A phenylalanine near the very start of the target's chain offers an aromatic ring at the edge of a largely helical site. The target is an Rrf2 family transcriptional regulator from Bacteroidota, possibly just one domain of it, and the design is a 65-residue minibinder.

Target sequence: MFSKTFGYALRAATHVAIHGKDGKKVGLQELSQSLDIPHHFLGKIMQDLVRHGILDSIKGPSGGFYANNATDGTPVLDILKITDGSLIFSQCALGIKRCNAANPCPLHNDFAVCRDGMLQALSEKTIGMLAAQVESGDAYLAR

Starting design: SRFDELMMKAMRMVPEGKVTREAIEELKQEFREAAKKEEDPNNKFLFSIFAAGLLSPFLLPRINQ

Every structure and every change in binding here comes from computer prediction, with nothing measured at the bench. Each trial makes replacements in the parent, the best binder so far.

## Trial 1: positions 3, 58 and 62

Q: The binder's Phe3 touches target Phe2, its Phe58 lies against target Cys114, Gly117 and Met118, and its Arg62 hydrogen-bonds to target Val113's backbone. With Phe3→Lys, Phe58→Leu and Arg62→Lys, is affinity likely to be gained or lost?

A: Likely lost, by a wide margin, so the parent stays. The binder can no longer be placed reliably on the target. Giving up both aromatic rings may be the cause, but no replacement can be singled out.

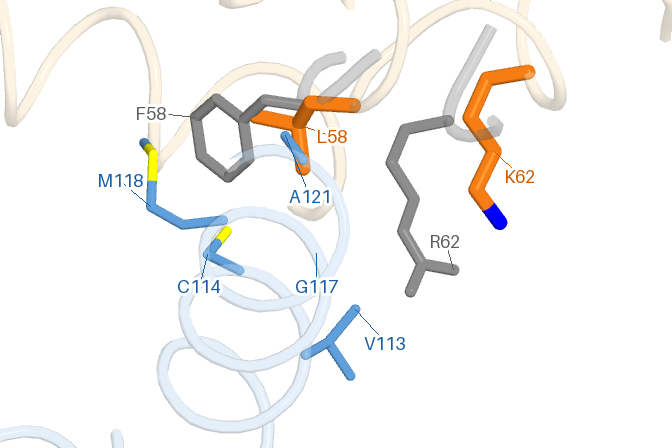
Phe58→Leu and Arg62→Lys near target Val113, Cys114, Gly117 and Met118, with old side chains gray, new ones orange and target residues blue. Each close-up shows one of several predicted models, with close polar atoms joined by dashes; the text goes by what most predictions agree on, which may be fewer bonds.

## Trial 2: position 15

Q: The binder's Pro15, in its first helix, touches target Asp110. If Pro15→Ile were built, would it beat the parent at binding?

A: Most likely, yes, and it becomes the parent. Ile15 meets target Asp110 and also Phe111. The binder's Met8 and Met11 gain contacts too, while its Phe45 loses target Ala139. A branched hydrocarbon probably covers the Phe111 ring better, and removing proline may let the helix settle.

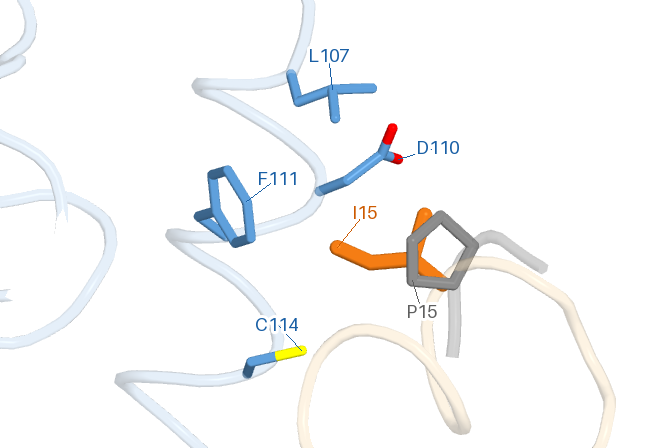
Pro15→Ile beside target Asp110, Phe111 and Cys114.

## Trial 3: positions 39 and 62

Q: The binder's Glu39, in a loop, has no lasting target contact, while its Arg62 hydrogen-bonds to target Val113's backbone. With Glu39→Asp and Arg62→Phe, is it going to bind worse?

A: No, better, by prediction, and both carry forward. Phe62 trades the hydrogen bond for nonpolar contact with Val113, and Asp39 stays clear of the target. Covering the valine plausibly helps, though the replacements are not tested apart.

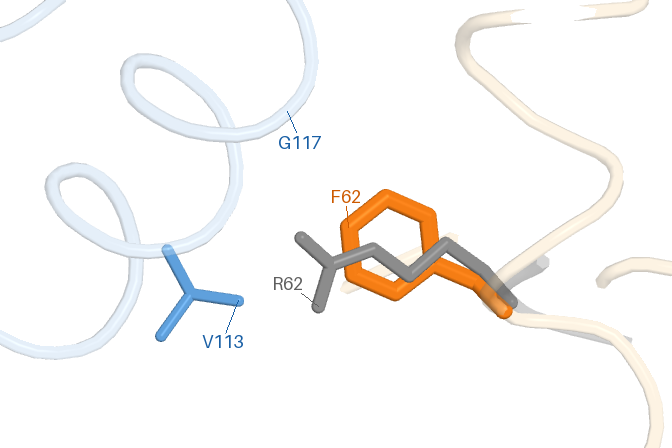
Arg62→Phe beside target Val113 and Gly117.

## Trial 4: positions 46, 47 and 63

Q: The binder's Leu46, in its third helix, touches target Phe2; its Phe47 and Ile63 make no steady contact. True or false: Leu46→Phe, Phe47→Leu and Ile63→Val together change binding very little?

A: False; predicted binding improves, and all three enter the parent. Phe46 reaches target Phe2, Phe6 and Gly7, while Leu47 and Val63 remain uninvolved. The ring may fill the room that glycine leaves beside those aromatics, although the gain belongs to the whole set.

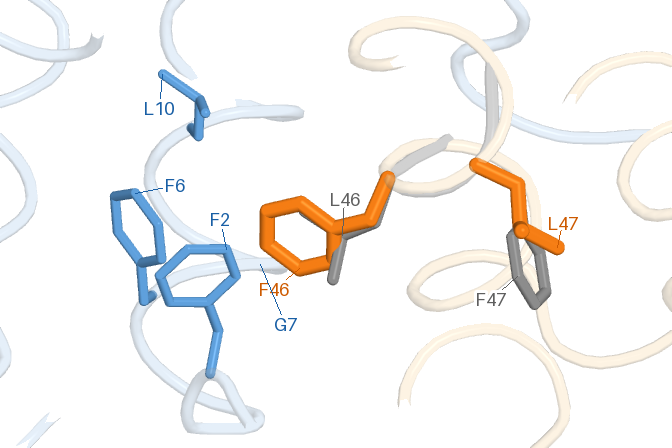
Leu46→Phe and Phe47→Leu near target Phe2, Phe6, Gly7 and Leu10.

## Trial 5: position 50

Q: One turn along, the binder's Phe50 rests against target Phe2 and Met118. Does Phe50→Arg raise binding?

A: It doesn't; it lowers predicted binding sharply and is dropped. Arg50 only grazes those residues, and binder positions 3, 35 and 54 also lose contacts. A charge probably suits this oily patch poorly, since nothing there repays it for shedding water.

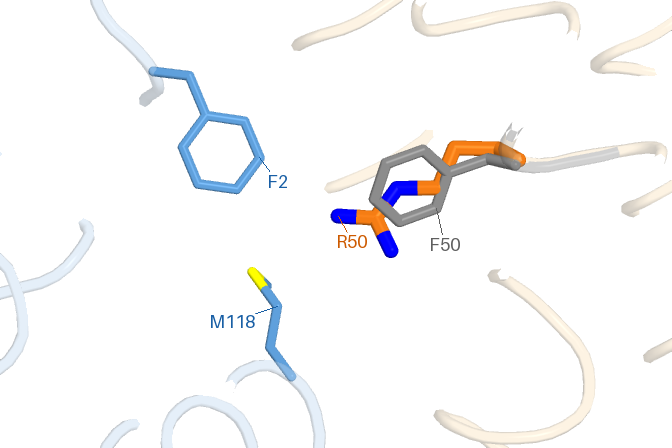
Phe50→Arg beside target Phe2 and Met118.

## Trial 6: position 3

Q: The binder's Phe3 now touches target Met1 and Phe2. What is the impact of Phe3→Asn on binding strength?

A: Predicted strength decreases, so Phe3 stays. Asn3 keeps no steady contact, and a new hydrogen bond from the binder's Ala52 backbone to target Gln133 does not compensate. A small amide seems unable to cover the target's nonpolar tip.

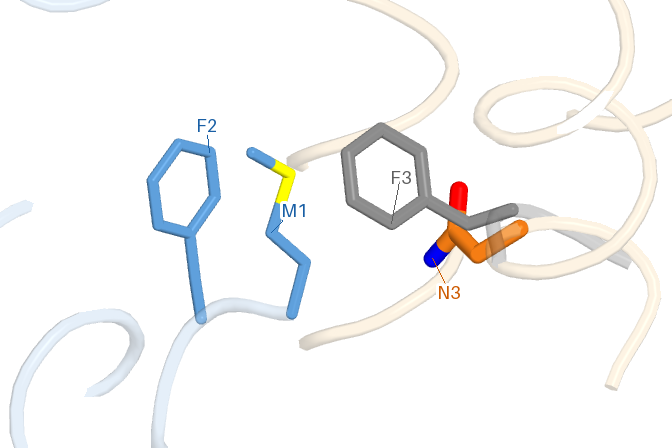
Phe3→Asn beside target Met1 and Phe2.

## Trial 7: positions 8, 46 and 48

Q: The binder's Met8 touches target Ile96 and Phe111, and its Phe46 meets target Phe2, Phe6 and Gly7. Its Ser48 lies against target Ala139 and Tyr140, hydrogen-bonding to the latter's backbone. Are Met8→Ile, Phe46→Ala and Ser48→Asp likely to gain or lose affinity?

A: Likely to lose it, and the parent stands. Ile8 and Ala46 fall out of contact, while Asp48 keeps Ala139 and the hydrogen bond but no longer nestles against Tyr140. Shorter nonpolar side chains may leave gaps, though each one's share is unknown.

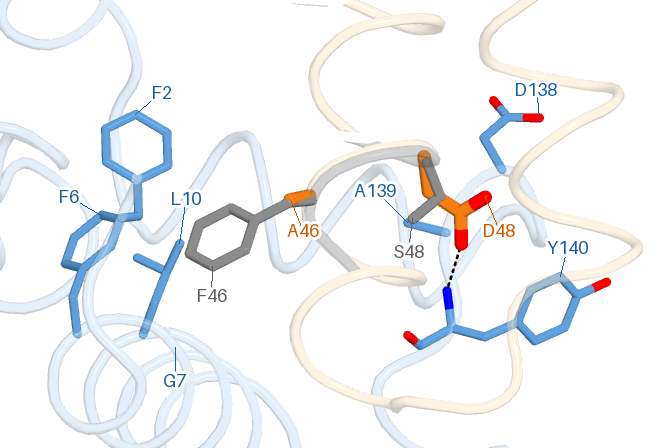
Ser48→Asp and Phe46→Ala near target Phe2, Phe6, Gly7, Ala139 and Tyr140.

## Trial 8: positions 20, 56 and 57

Q: The binder's Thr20 and Ser56 lack steady contacts, and its Pro57 brushes target Ala121. Would a variant with Thr20→Ser, Ser56→Asp and Pro57→Thr beat the parent?

A: Probably not; they would be even, and the parent is kept. Thr57 touches target Ala121 and Glu124 and hydrogen-bonds to Lys125, while Ser20 and Asp56 stay apart from the target. The new bond may merely replace one with water.

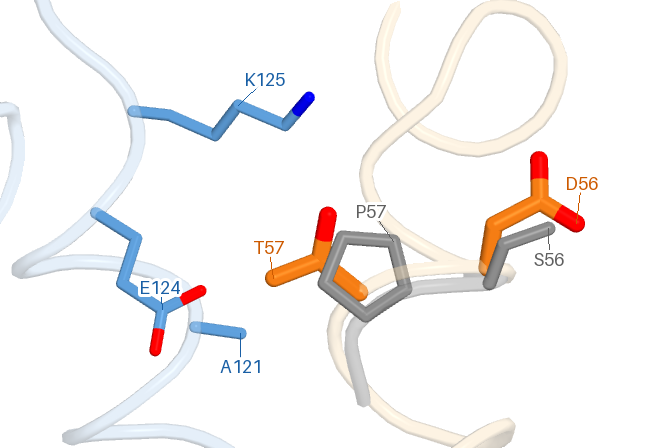
Pro57→Thr and Ser56→Asp near target Ala121, Glu124 and Lys125.

## Trial 9: positions 4 and 49

Q: The binder's Asp4 hydrogen-bonds to target Met1's backbone, and its Ile49 touches target Leu130. Is the variant with Asp4→Glu and Ile49→Asn going to bind worse?

A: Yes, worse, by prediction, so neither is kept. Glu4 only skims Met1, and the binder's Ala52 loses target Gln133. Asn49 still meets Leu130, but an amide finds no bonding partner in a leucine side chain. Either replacement could contribute.

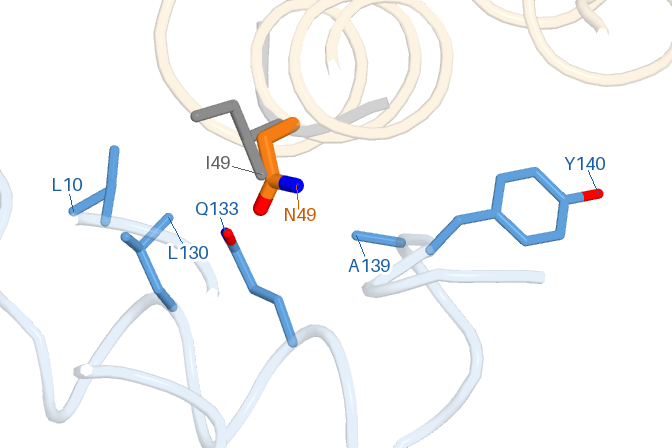
Ile49→Asn near target Leu10, Leu130 and Gln133.

## Trial 10: positions 15 and 42

Q: The binder's Ile15 touches target Asp110 and Phe111. Its Asn42 sits against target Gly7 and Tyr8, hydrogen-bonding to Arg11 and the Lys4 backbone. True or false: Ile15→Arg with Asn42→Tyr changes binding very little?

A: False; predicted binding deteriorates, and the parent stays. Arg15 forms a salt bridge with Asp110 but leaves Phe111. Tyr42 shifts toward target Phe2, Ser3 and Lys4, bonding to the Phe2 backbone instead. The new interactions apparently fail to repay the old ones.

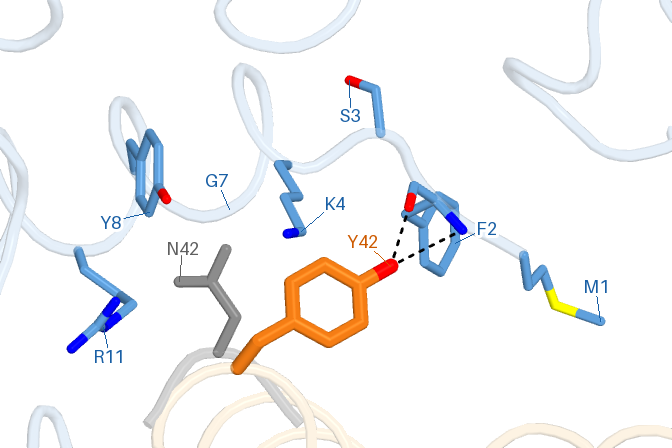
Asn42→Tyr near target Phe2, Lys4, Gly7, Tyr8 and Arg11.

## Trial 11: position 41

Q: The binder's Pro41 lightly brushes target Arg11, Leu35, Asp36 and Leu141. Does Pro41→Ala raise binding?

A: It doesn't; predicted binding is flat, and Pro41 remains. Ala41 makes similarly faint contact, with target Arg11, Leu35, Ala142 and Arg143. This position probably lies at the rim, where either small residue will do.

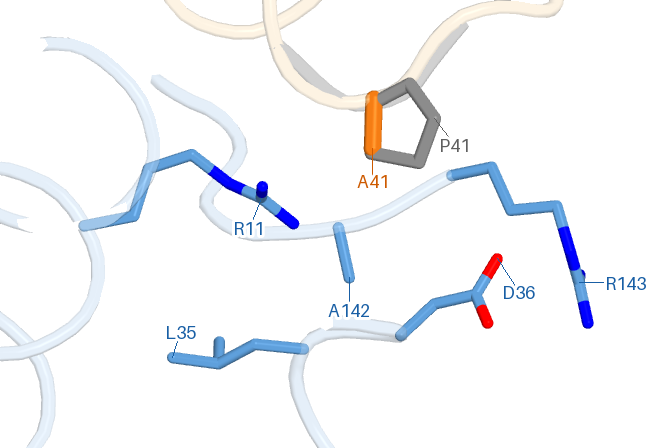
Pro41→Ala near target Arg11, Leu35, Asp36, Ala142 and Arg143.

## Trial 12: positions 3, 15 and 48

Q: The binder's Phe3 touches target Met1 and Phe2, its Ile15 meets target Asp110 and Phe111, and its Ser48 lies by target Ala139, bonded to the Tyr140 backbone. How do Phe3→Tyr, Ile15→Val and Ser48→Trp affect binding strength?

A: Predicted strength decreases, and the set is dropped. Tyr3 keeps only Met1, whereas Val15 retains its partners. Trp48 touches Tyr140 but loses Ala139 and the hydrogen bond. Its bulk may push that target loop away, though it is not tested alone.

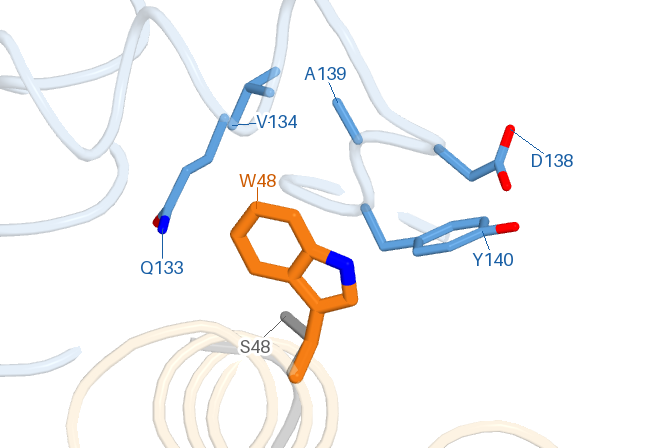
Ser48→Trp near target Asp138, Ala139 and Tyr140.

## Trial 13: position 50

Q: The binder's Phe50 lies against target Phe2 and Met118. Is Phe50→Leu likely to gain or lose affinity?

A: Likely neither; affinity probably holds, and Phe50 stays. Leu50 keeps Met118 but gives up Phe2, and the binder's Asp4 loses its hydrogen bond. Set beside the arginine result, this suggests that nonpolar character matters more here than a ring.

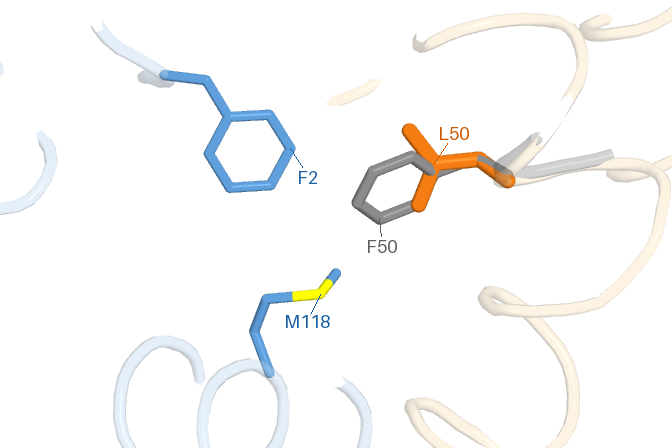
Phe50→Leu beside target Phe2 and Met118.

## Trial 14: position 62

Q: The binder's Phe62 rests on target Val113. Would Phe62→Met beat the parent at binding?

A: Probably not; they would be even, so the parent is unchanged. Met62 also covers Val113, which suggests that a flexible nonpolar chain serves as well as an aromatic one.

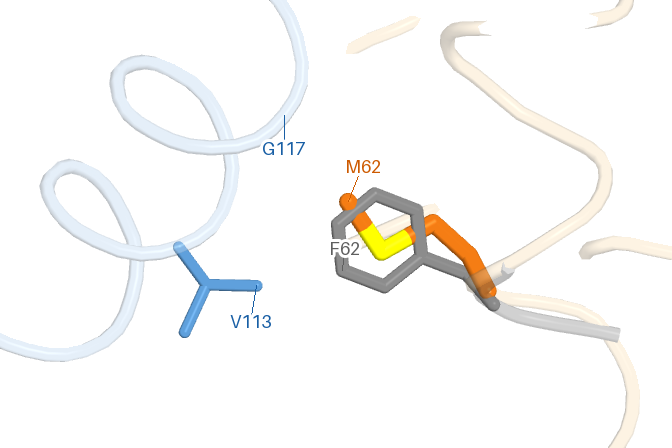
Phe62→Met beside target Val113 and Gly117.

## Trial 15: positions 42, 52 and 58

Q: The binder's Asn42 bonds to target Arg11 and the Lys4 backbone, its Ala52 touches target Gln133 and Asp138, and its Phe58 covers target Cys114, Gly117 and Met118. With Asn42→His, Ala52→Val and Phe58→Asn, is it going to bind worse?

A: Yes, far worse in the prediction, and none is kept. His42 loses Arg11 and bonds to the target Phe2 backbone, while Val52 keeps its neighbours. Asn58 drops out of contact, and the binder's Phe62 leaves target Val113. Both sharp losses involving position 58 remove its ring, which hints at an anchor, but both include other replacements.

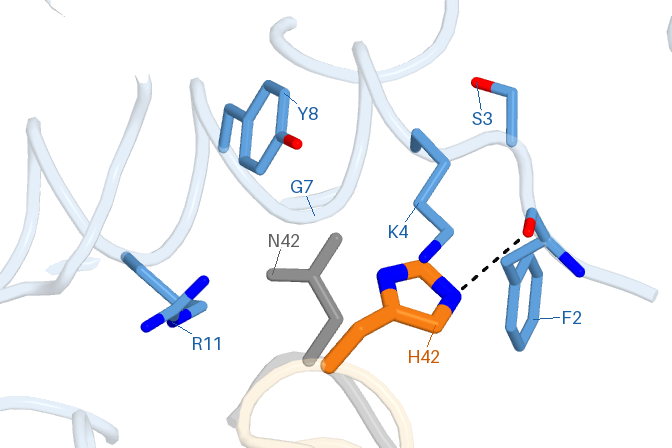
Asn42→His near target Phe2, Lys4, Gly7, Tyr8 and Arg11.

## Trial 16: positions 4 and 54

Q: The binder's Asp4 hydrogen-bonds to target Met1's backbone, and its Leu54 touches target Ala121, Leu122 and Lys125. True or false: Asp4→Glu with Leu54→Ile changes binding very little?

A: True, as predicted, and the parent stays. Glu4 keeps the hydrogen bond, and Ile54 trades Ala121 for target Met118. Both preserve the original chemistry, which probably explains the tie. Glutamate being tolerated here makes Ile49→Asn the likelier cause of the loss in trial 9.

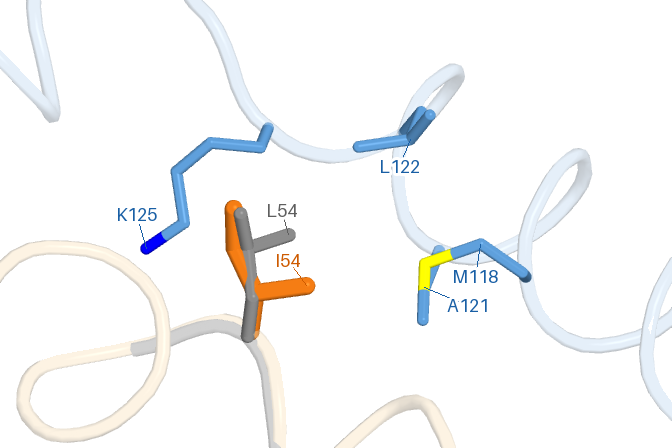
Leu54→Ile near target Met118, Ala121, Leu122 and Lys125.

## What the target wants

The best design is the one from trial 4, carrying Pro15→Ile, Glu39→Asp, Leu46→Phe, Phe47→Leu, Arg62→Phe and Ile63→Val. Its modelled interface is confident, and it is predicted to bind far better than the start.

Final design: SRFDELMMKAMRMVIEGKVTREAIEELKQEFREAAKKEDDPNNKFFLSIFAAGLLSPFLLPFVNQ

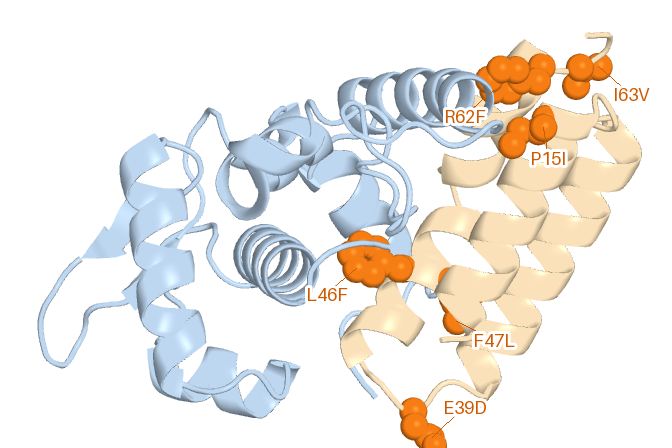
The whole final complex, with the target pale blue, the binder pale orange and side chains that differ from the start as orange spheres.

The predictions favor broad nonpolar coverage. Around target Phe2, they favor phenylalanine at binder positions 3 and 46, and phenylalanine or leucine at 50. Along the target helix from Asp110 to Leu122, they favor isoleucine at binder position 15, phenylalanine at 58, leucine or isoleucine at 54, and phenylalanine or methionine at 62. The binder's Met8 and Met11 cover target Phe111, and its Ile49 meets target Leu130.

Compact polar side chains appear to suit binder positions 42 and 48, where asparagine bonds to target Arg11 and the Lys4 backbone, and serine to the Tyr140 backbone.

The clearest things to avoid, each predicted from a lone replacement, are arginine at binder position 50 and asparagine at 3. Grouped replacements also argue, less firmly, against shrinking 46 or 58, making 49 polar, or putting bulky rings at 42 and 48. An added salt bridge or hydrogen bond is no guarantee of stronger predicted binding.